The target is the bacterial ribonuclease VapC, and the binder is a helical minibinder of 81 residues.

Target sequence: MPPGKLLPDTCAWIDFLRGRQTPLAVVLEQSLLSSEVMTCGVVLLELLQGIKSPREEELVQNALQALPHLEMSRDLWIKTGKLSSRLRSKGHILPLSDIIIAVLALEHNCAVLTVDRHFEVVPGLKAIKGSL

Starting binder sequence: MSKEEEFIKEMEESFKDMEELFKRVKEKYKDDEEKIEKAEKLMYRAGHYLILMQFAPKNLEEYKKEMEEILKEIKKEFLNE

Folding the sequences together gives this model.
């Protein structure tokens, strides 16, 4: 069953926006038709820092403004720090960007659309790799 | 103006028009969170089609029709238009 809420990571967006026919892009396109697709600050930041053209930047920024934006709060920052600490104590060192995405997805009951295996070690998190 | 430039201008105008529409709804119902939330969900659905039109345009005319129907619904239900 497709998820009700999806938080695509940066790579999923890059594939989709560039017209690539990868499993991530296919799922993202299908989710835009059938599910709630969410954005967040880390994904927006990573997309924009990788764009070289001011015109492409404006198009991407405007498009993502048309989607729900999941915000961090002080409580969510605290949860993120605690999760990072627990994962590190078990030998799992994740980029901070991945931990932030994971906490937002957990808080809002989203599946993360990604091929990044870092998300596999996060307790309770649903991660989708582009297979439907 | 090339066909590509005309399409991009049309897409930019559509994003602007959607933003202005939702702003009108928020102003009219600023103290009614339930109505704003209902309209917001419809606006996000319309936004999905706008994104698809721009970045996955194989069904461009179908997506445009779906977007326009949603925007028409918002105008009718929330703005009496």
């Amino acid at each position: 069953m497709p998820p009700g809420k999806l938080l695509p990571d940066t790579c999923a967006w890059i594939d989709f926006l560039r017209g690539r026919q990868t499993p991530l892009a296919v799922v993202l396109e299908q989710s835009l038709l059938s599910s709630e697709v969410m954005t967040c600050g880390v994904v927006l930041l990573e997309l924009l820092q990788g764009i070289k053209s001011p015109r492409e930047e404006e198009l991407v920024q405007n498009a993502l403004q048309a989607l729900p934006h999941l915000e961090m709060s002080r409580d969510l920052w605290i949860k993120t720090g605690k999760l990072s600490s627990r994962l590190r104590s078990k030998g799992h060192i994740l980029p901070l960007s991945d931990i932030i995405i994971a906490v937002l997805a957990l808080e809002h009951n989203c599946a993360v659309l990604t091929v990044d295996r870092h998300f596999e070690v996060v307790p309770g998190l649903k991660a989708i790799k582009g297979s439907l | 103006m090339s066909k590509e430039e005309e399409f991009i201008k049309e897409m930019e105008e559509s994003f602007k028009d959607m933003e202005e529409l939702f702003k009108r709804v928020k102003e009219k119902y600023k103290d009614d969170e339930e109505k704003i939330e209902k309209a917001e969900k419809l606006m996000y659905r319309a936004g999905h089609y706008l994104i698809l039109m721009q970045f996955a345009p194989k069904n461009l005319e179908e997506y445009k029709k779906e977007m326009e129907e949603i925007l028409k619904e918002i105008k009718k239900e929330f703005l009496n238009e």

The site on VapC is largely helical, with some strand and loop. It offers a hydrophobic surface that includes F16, L17, L32, L33, L59, A63, A66, L67 and P68, along with polar and charged residues such as E29, E36, R55, E58 and N62. All structures and binding effects here come from computer modelling and scoring, not from measurement. Each mutant is built on the best design so far and compared with it, and its changes are carried forward only if it scores higher.

The first mutant, K41E/A56I, scores far below the starting design. The binder's A56, in a loop, rests against target F16 and E29, whereas I56 finds no lasting partner. On helix 2, K41 only grazes target E36, and E41 loses even that. The isoleucine may be too bulky, or the glutamate may be repelled by E36, but the two effects cannot be separated.

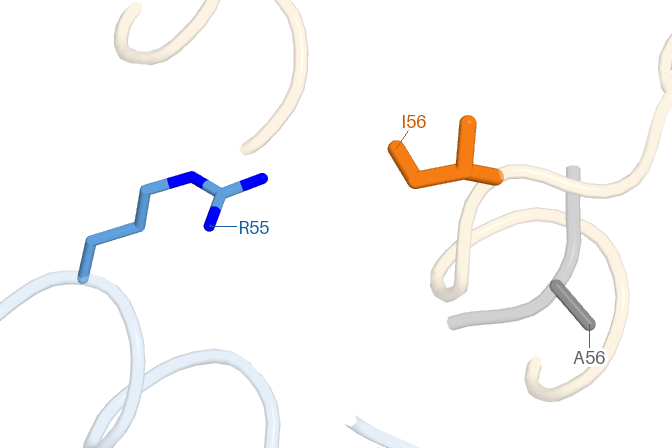
A56I is shown near target R55, with the old binder laid onto the new pose, the old side chain gray, the new one orange and the target residue blue. Only one of the repeated predictions is pictured each time, with dashes for its possible hydrogen bonds; a bond that most other predictions lack is treated as absent in the text.

I8Y, on helix 1, leaves predicted binding about the same. Tyrosine lies against target R55 and L59 just as isoleucine does, so the larger ring seems to add nothing useful. The starting design stays in place.

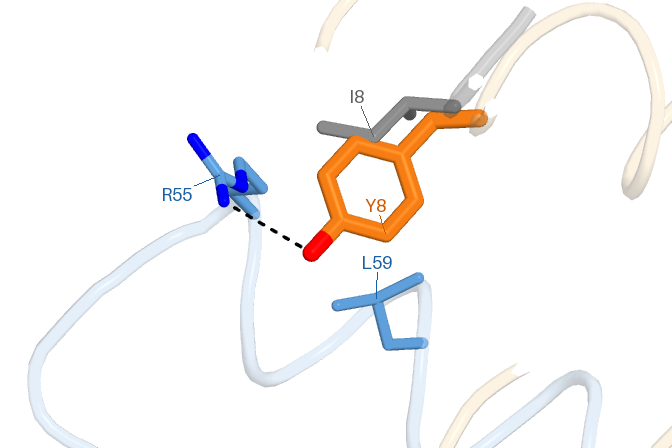
I8Y is shown with target R55 and L59.

E19R, also on helix 1, is predicted to boost binding. The glutamate has no stable contact with VapC, but the arginine forms a hydrogen bond to target N62, and the binder's H48 gains packing against target L67. Arginine's long reach and hydrogen bond donors plausibly suit the amide oxygen of N62. This mutant becomes the best design so far.

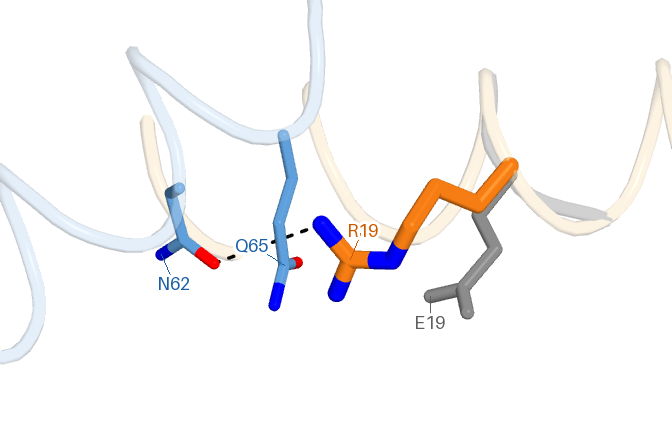
E19R is shown with target N62 and Q65.

For I8L/E69K, the predicted effect is neutral. In the best design so far, I8 touches target L59, and leucine reaches target R55 as well, to no evident benefit. Position 69, on helix 3, does not engage VapC with either charge.

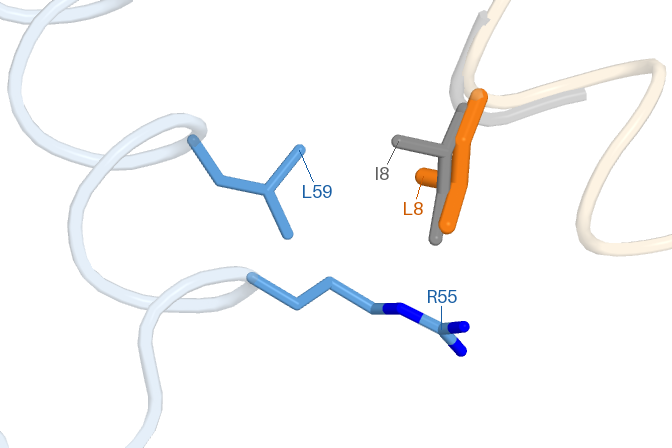
I8L appears beside target R55 and L59.

I8Y/K75R scores level with the best design so far. The tyrosine again meets target R55 and L59, while neither lysine nor arginine at position 75 on helix 3 holds a contact. The binder's H48 loses its packing on target L67, with no net cost apparent.

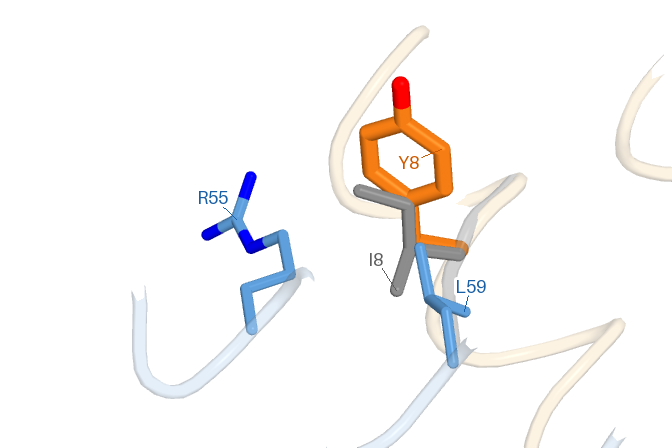
I8Y is drawn with target R55 and L59.

I8P/Q54L makes no appreciable difference to predicted binding. Proline keeps the contact with target L59, and leucine at position 54 on helix 2 settles against that same residue, which the glutamine only brushes. Proline usually strains a helix, so either this position is forgiving or the two changes offset each other.

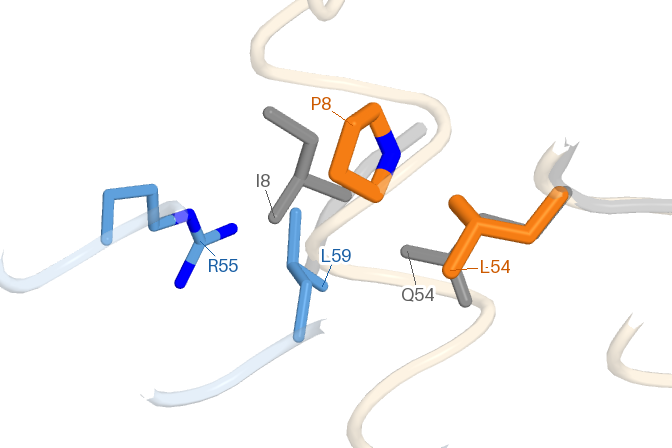
I8P and Q54L are shown with target R55 and L59.

E5Q/F55V is predicted to diminish binding. On helix 1, Q5 gives up the glutamate's marginal contact with target R55. On helix 2, valine still touches target F16 and L17, and the binder's L52 now reaches F16 too. However, binder Y44, H48 and A56 lose their packing on target A66, L67 and F16, respectively. Removing the large ring may shift how the binder sits, although E5Q could contribute.

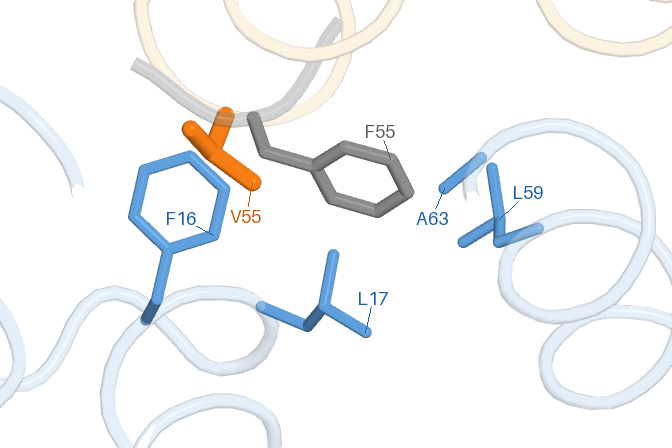
F55V is shown among target F16, L17, L59 and A63.

Y49H/L52I, a pair of changes on helix 2, is far inferior by the score. Histidine loses the tyrosine's faint contact with target L33, while isoleucine keeps the leucine's contacts with target L32 and L33 and adds E29. These contacts do not explain so large a drop. One possibility is that isoleucine, which branches close to the backbone, fits this helical position less well.

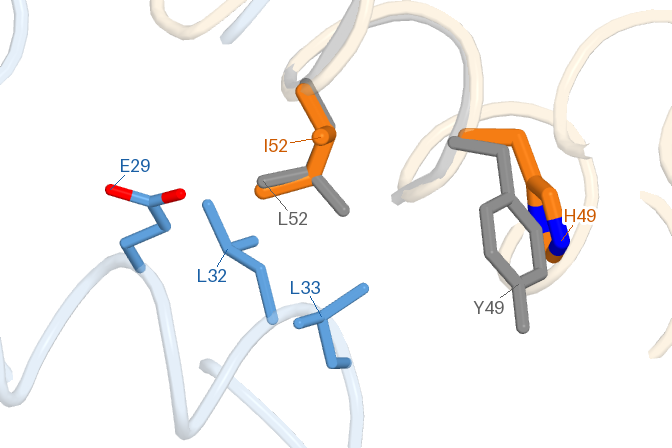
L52I and Y49H appear with target E29, L32 and L33.

With Y44I/L52W, the predicted effect is strongly negative. Before the changes, Y44 on helix 2 lies across target A66, L67 and P68, and L52 covers target L32 and L33. The mutant cannot be placed reliably on VapC, so its contacts are unknown. Tryptophan may be too large for the leucine's space, and isoleucine may be a poor substitute for a flat ring.

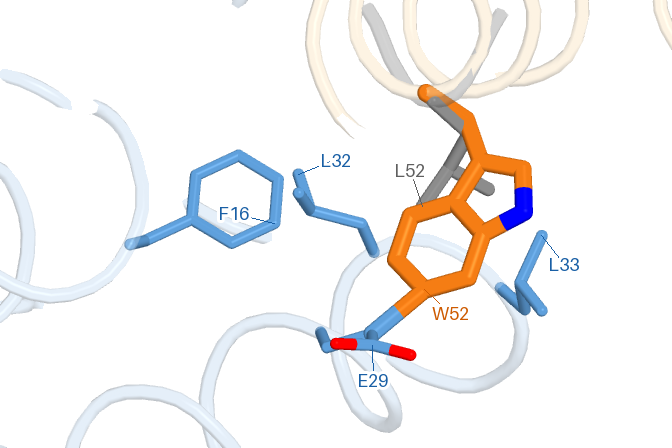
L52W is drawn with target F16, E29, L32 and L33.

E12W/L52Y scores far below the best design so far. Replacing E12 on helix 1 removes a negative charge close to target E58, which might be expected to help, but again the modelled complex is too uncertain to interpret. Every mutant so far that replaces L52 fares badly, suggesting that leucine's shape matters, though each carries a second change.

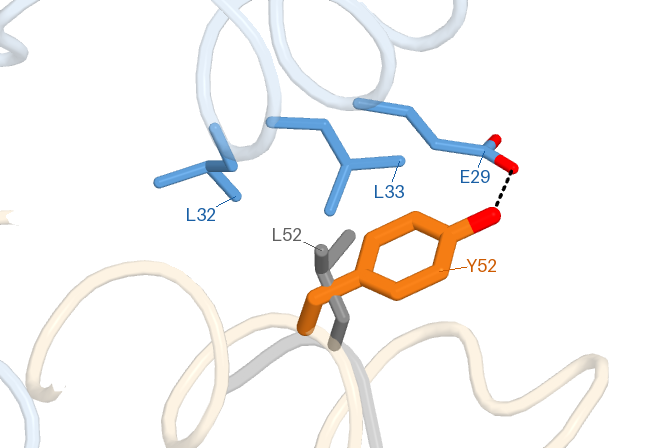
L52Y is drawn with target E29, L32 and L33.

K9N/I51V is superior by the score. Position 9 on helix 1 makes no persistent contact before or after. On helix 2, valine occupies the same hydrophobic patch as isoleucine, formed by target F16, L32, A63 and L67. Nearby, the binder's H48 moves its hydrogen bond from the backbone of target L32 to that of V37. A slightly smaller side chain may let the helix seat differently, although neither change is tested alone. Both join E19R in the best design so far.

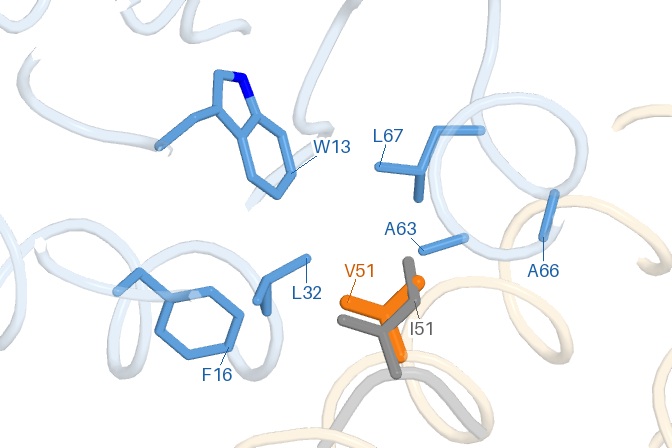
I51V is shown among target W13, F16, L32, A63, A66 and L67.

V51I/K58E is predicted to diminish binding sharply. With isoleucine restored on the same patch, the binder's H48 returns its hydrogen bond to the backbone of target L32, and binder F55 loses contact with target A63. In the binder's loop, K58 forms a salt bridge with target E29, which the glutamate replacing it cannot make. The loss probably reflects some combination of undoing the valine and reversing a charge near an acidic target residue.

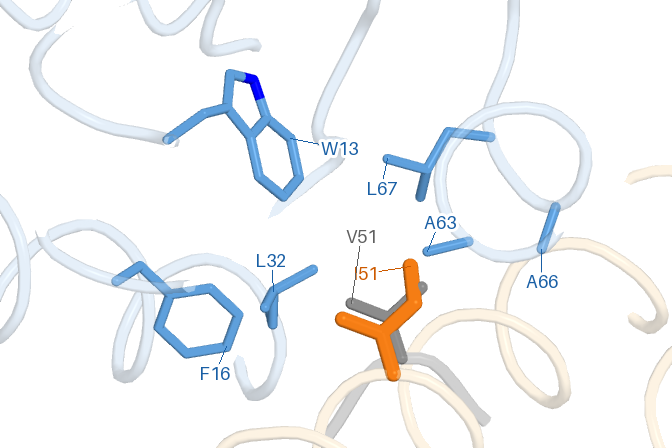
V51I is shown among target W13, F16, L32, A63, A66 and L67.

The single change Y44K has a large negative predicted effect. Lysine gains a salt bridge with target E36 and still touches P68, but gives up the tyrosine's packing on A66 and L67. Helix 1 is affected too: binder M18 leaves target A66, and R19 loses its hydrogen bond to target N62. A new charge pair apparently cannot make up for a broad ring lying on a nonpolar surface.

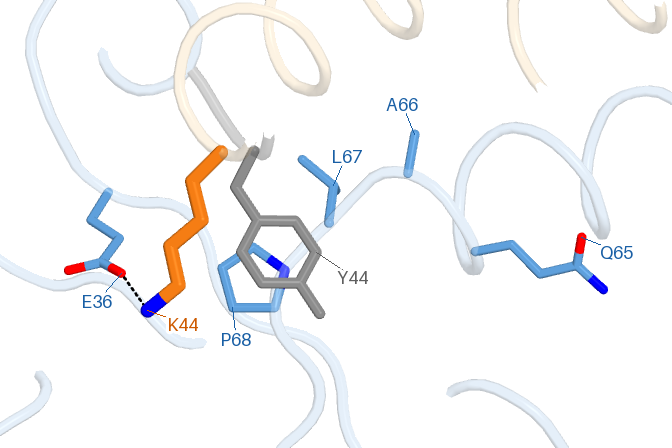
Y44K appears with target E36, Q65, A66, L67 and P68.

M18H/Q54A scores above the best design so far. Histidine on helix 1 rests on target A66 as methionine does, and alanine drops the glutamine's glancing contact with target L59. The new contacts arise elsewhere, between binder F15 and target L59 and between binder H48 and target P68. This suggests a small improvement in overall fit that cannot be assigned to either change. Both are carried forward.

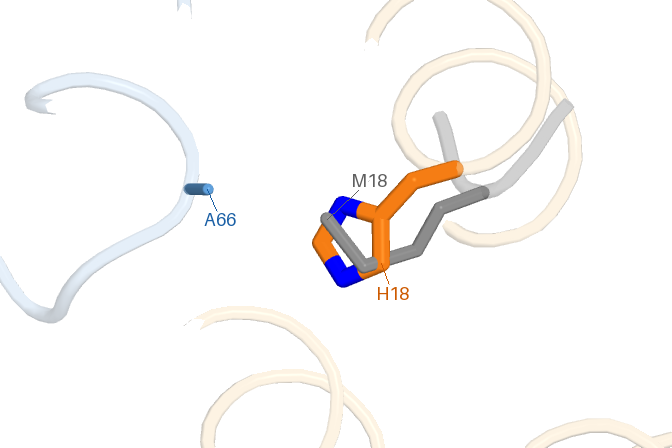
M18H is shown beside target A66.

K3E leaves the score essentially where it is. Position 3 lies near the beginning of helix 1, and neither side chain engages VapC, which is consistent with the charge reversal having little effect.

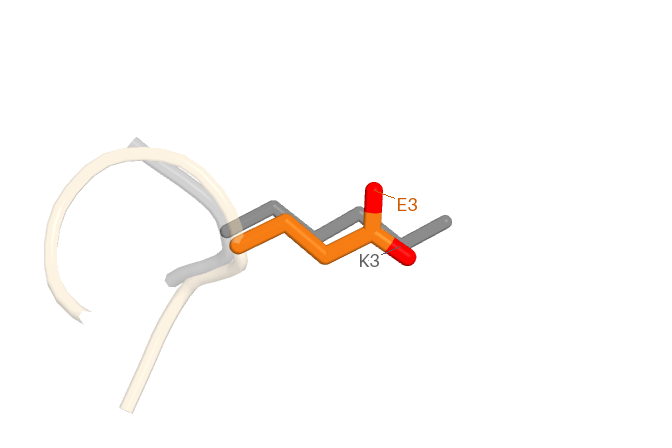
K3E is shown with no target residue close enough to be drawn.

The predicted effect of I8Y/K23A is negligible. I8 now touches target R55, and tyrosine extends that contact to L59, while position 23 on helix 1 stays out of the interface. Binder A54 gains contact with target L59 as V51 loses contact with target F16, so gains and losses may cancel.

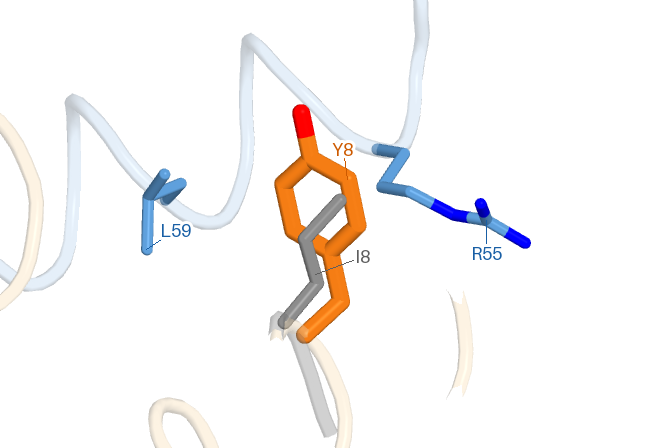
I8Y appears next to target R55 and L59.

I8Y/E77K scores on a par with the best design so far. Tyrosine once more spans target R55 and L59, and position 77 on helix 3 has no partner in either form. Binder M11 and A54 pick up target L59, while H48 and A56 let go of target P68 and F16, respectively. The packing seems to be redistributed without being improved.

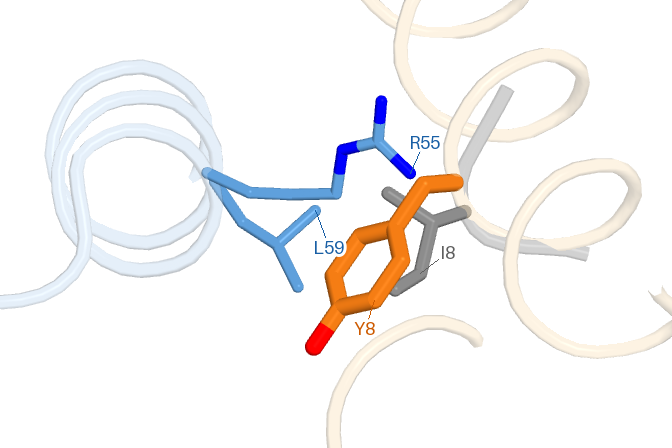
I8Y is pictured with target R55 and L59.

Y44T/G47Q, on helix 2, is far inferior by the score. Threonine retains only P68 of the tyrosine's target partners. Glutamine presses on target A66, where glycine just skims A66 and L67. Binder H18 loses its contact with A66, and hydrogen bonds to the backbone of target L32 and S35 pass from binder R45 to H48. Losing the ring is a likely cause, given Y44K, and a side chain at position 47 may also crowd the interface.

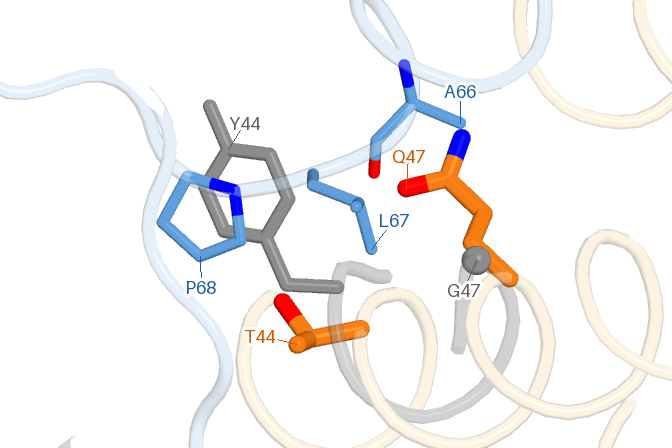
Y44T and G47Q are shown with target A66, L67 and P68.

The best design overall carries K9N/M18H/E19R/I51V/Q54A. It scores far above the starting design, and its interface is modelled with confidence.

Final binder sequence: MSKEEEFINEMEESFKDHRELFKRVKEKYKDDEEKIEKAEKLMYRAGHYLVLMAFAPKNLEEYKKEMEEILKEIKKEFLNE

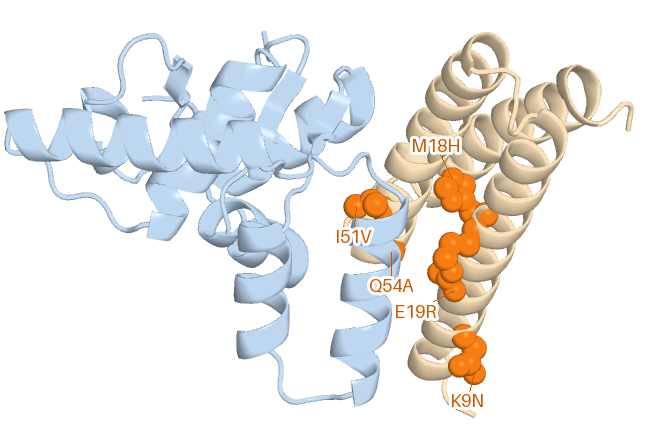
The whole final complex is shown with the target pale blue, the binder pale orange and the side chains that differ from the start as orange spheres.

Against this VapC site, the predictions favor a closely fitted, mostly hydrophobic face on the binder's helix 2. The clearest preference is for tyrosine at position 44, lying over target A66, L67 and P68. Evidence from paired changes supports a compact valine at 51 against target F16, L32, A63 and L67, leucine at 52 against L32 and L33, and phenylalanine at 55 against F16 and L17. It also suggests keeping binder positions 47 and 56 small. Beside this packing, binder R45 and H48 supply hydrogen bonds to the target backbone between L32 and V37.

On helix 1, the predictions favor arginine at 19 as a donor to target N62. In the final model, binder F15 covers target L59, N62, A63 and A66, and H18 also rests on A66. Binder N9 forms a hydrogen bond with target R55, and E12 forms a salt bridge with it. Position 8 accepts varied side chains without a predicted gain, and mutants that alter the noncontacting positions 3, 23, 69, 75 and 77 score about the same.

The predictions argue against removing the rings at binder positions 44 and 55, putting an aromatic or beta-branched residue at 52, adding bulk at 47 or 56, and placing an acid at 58 near target E29, although the lysine's salt bridge there is absent from the final model. Of these warnings, only the one for position 44 rests on an isolated change.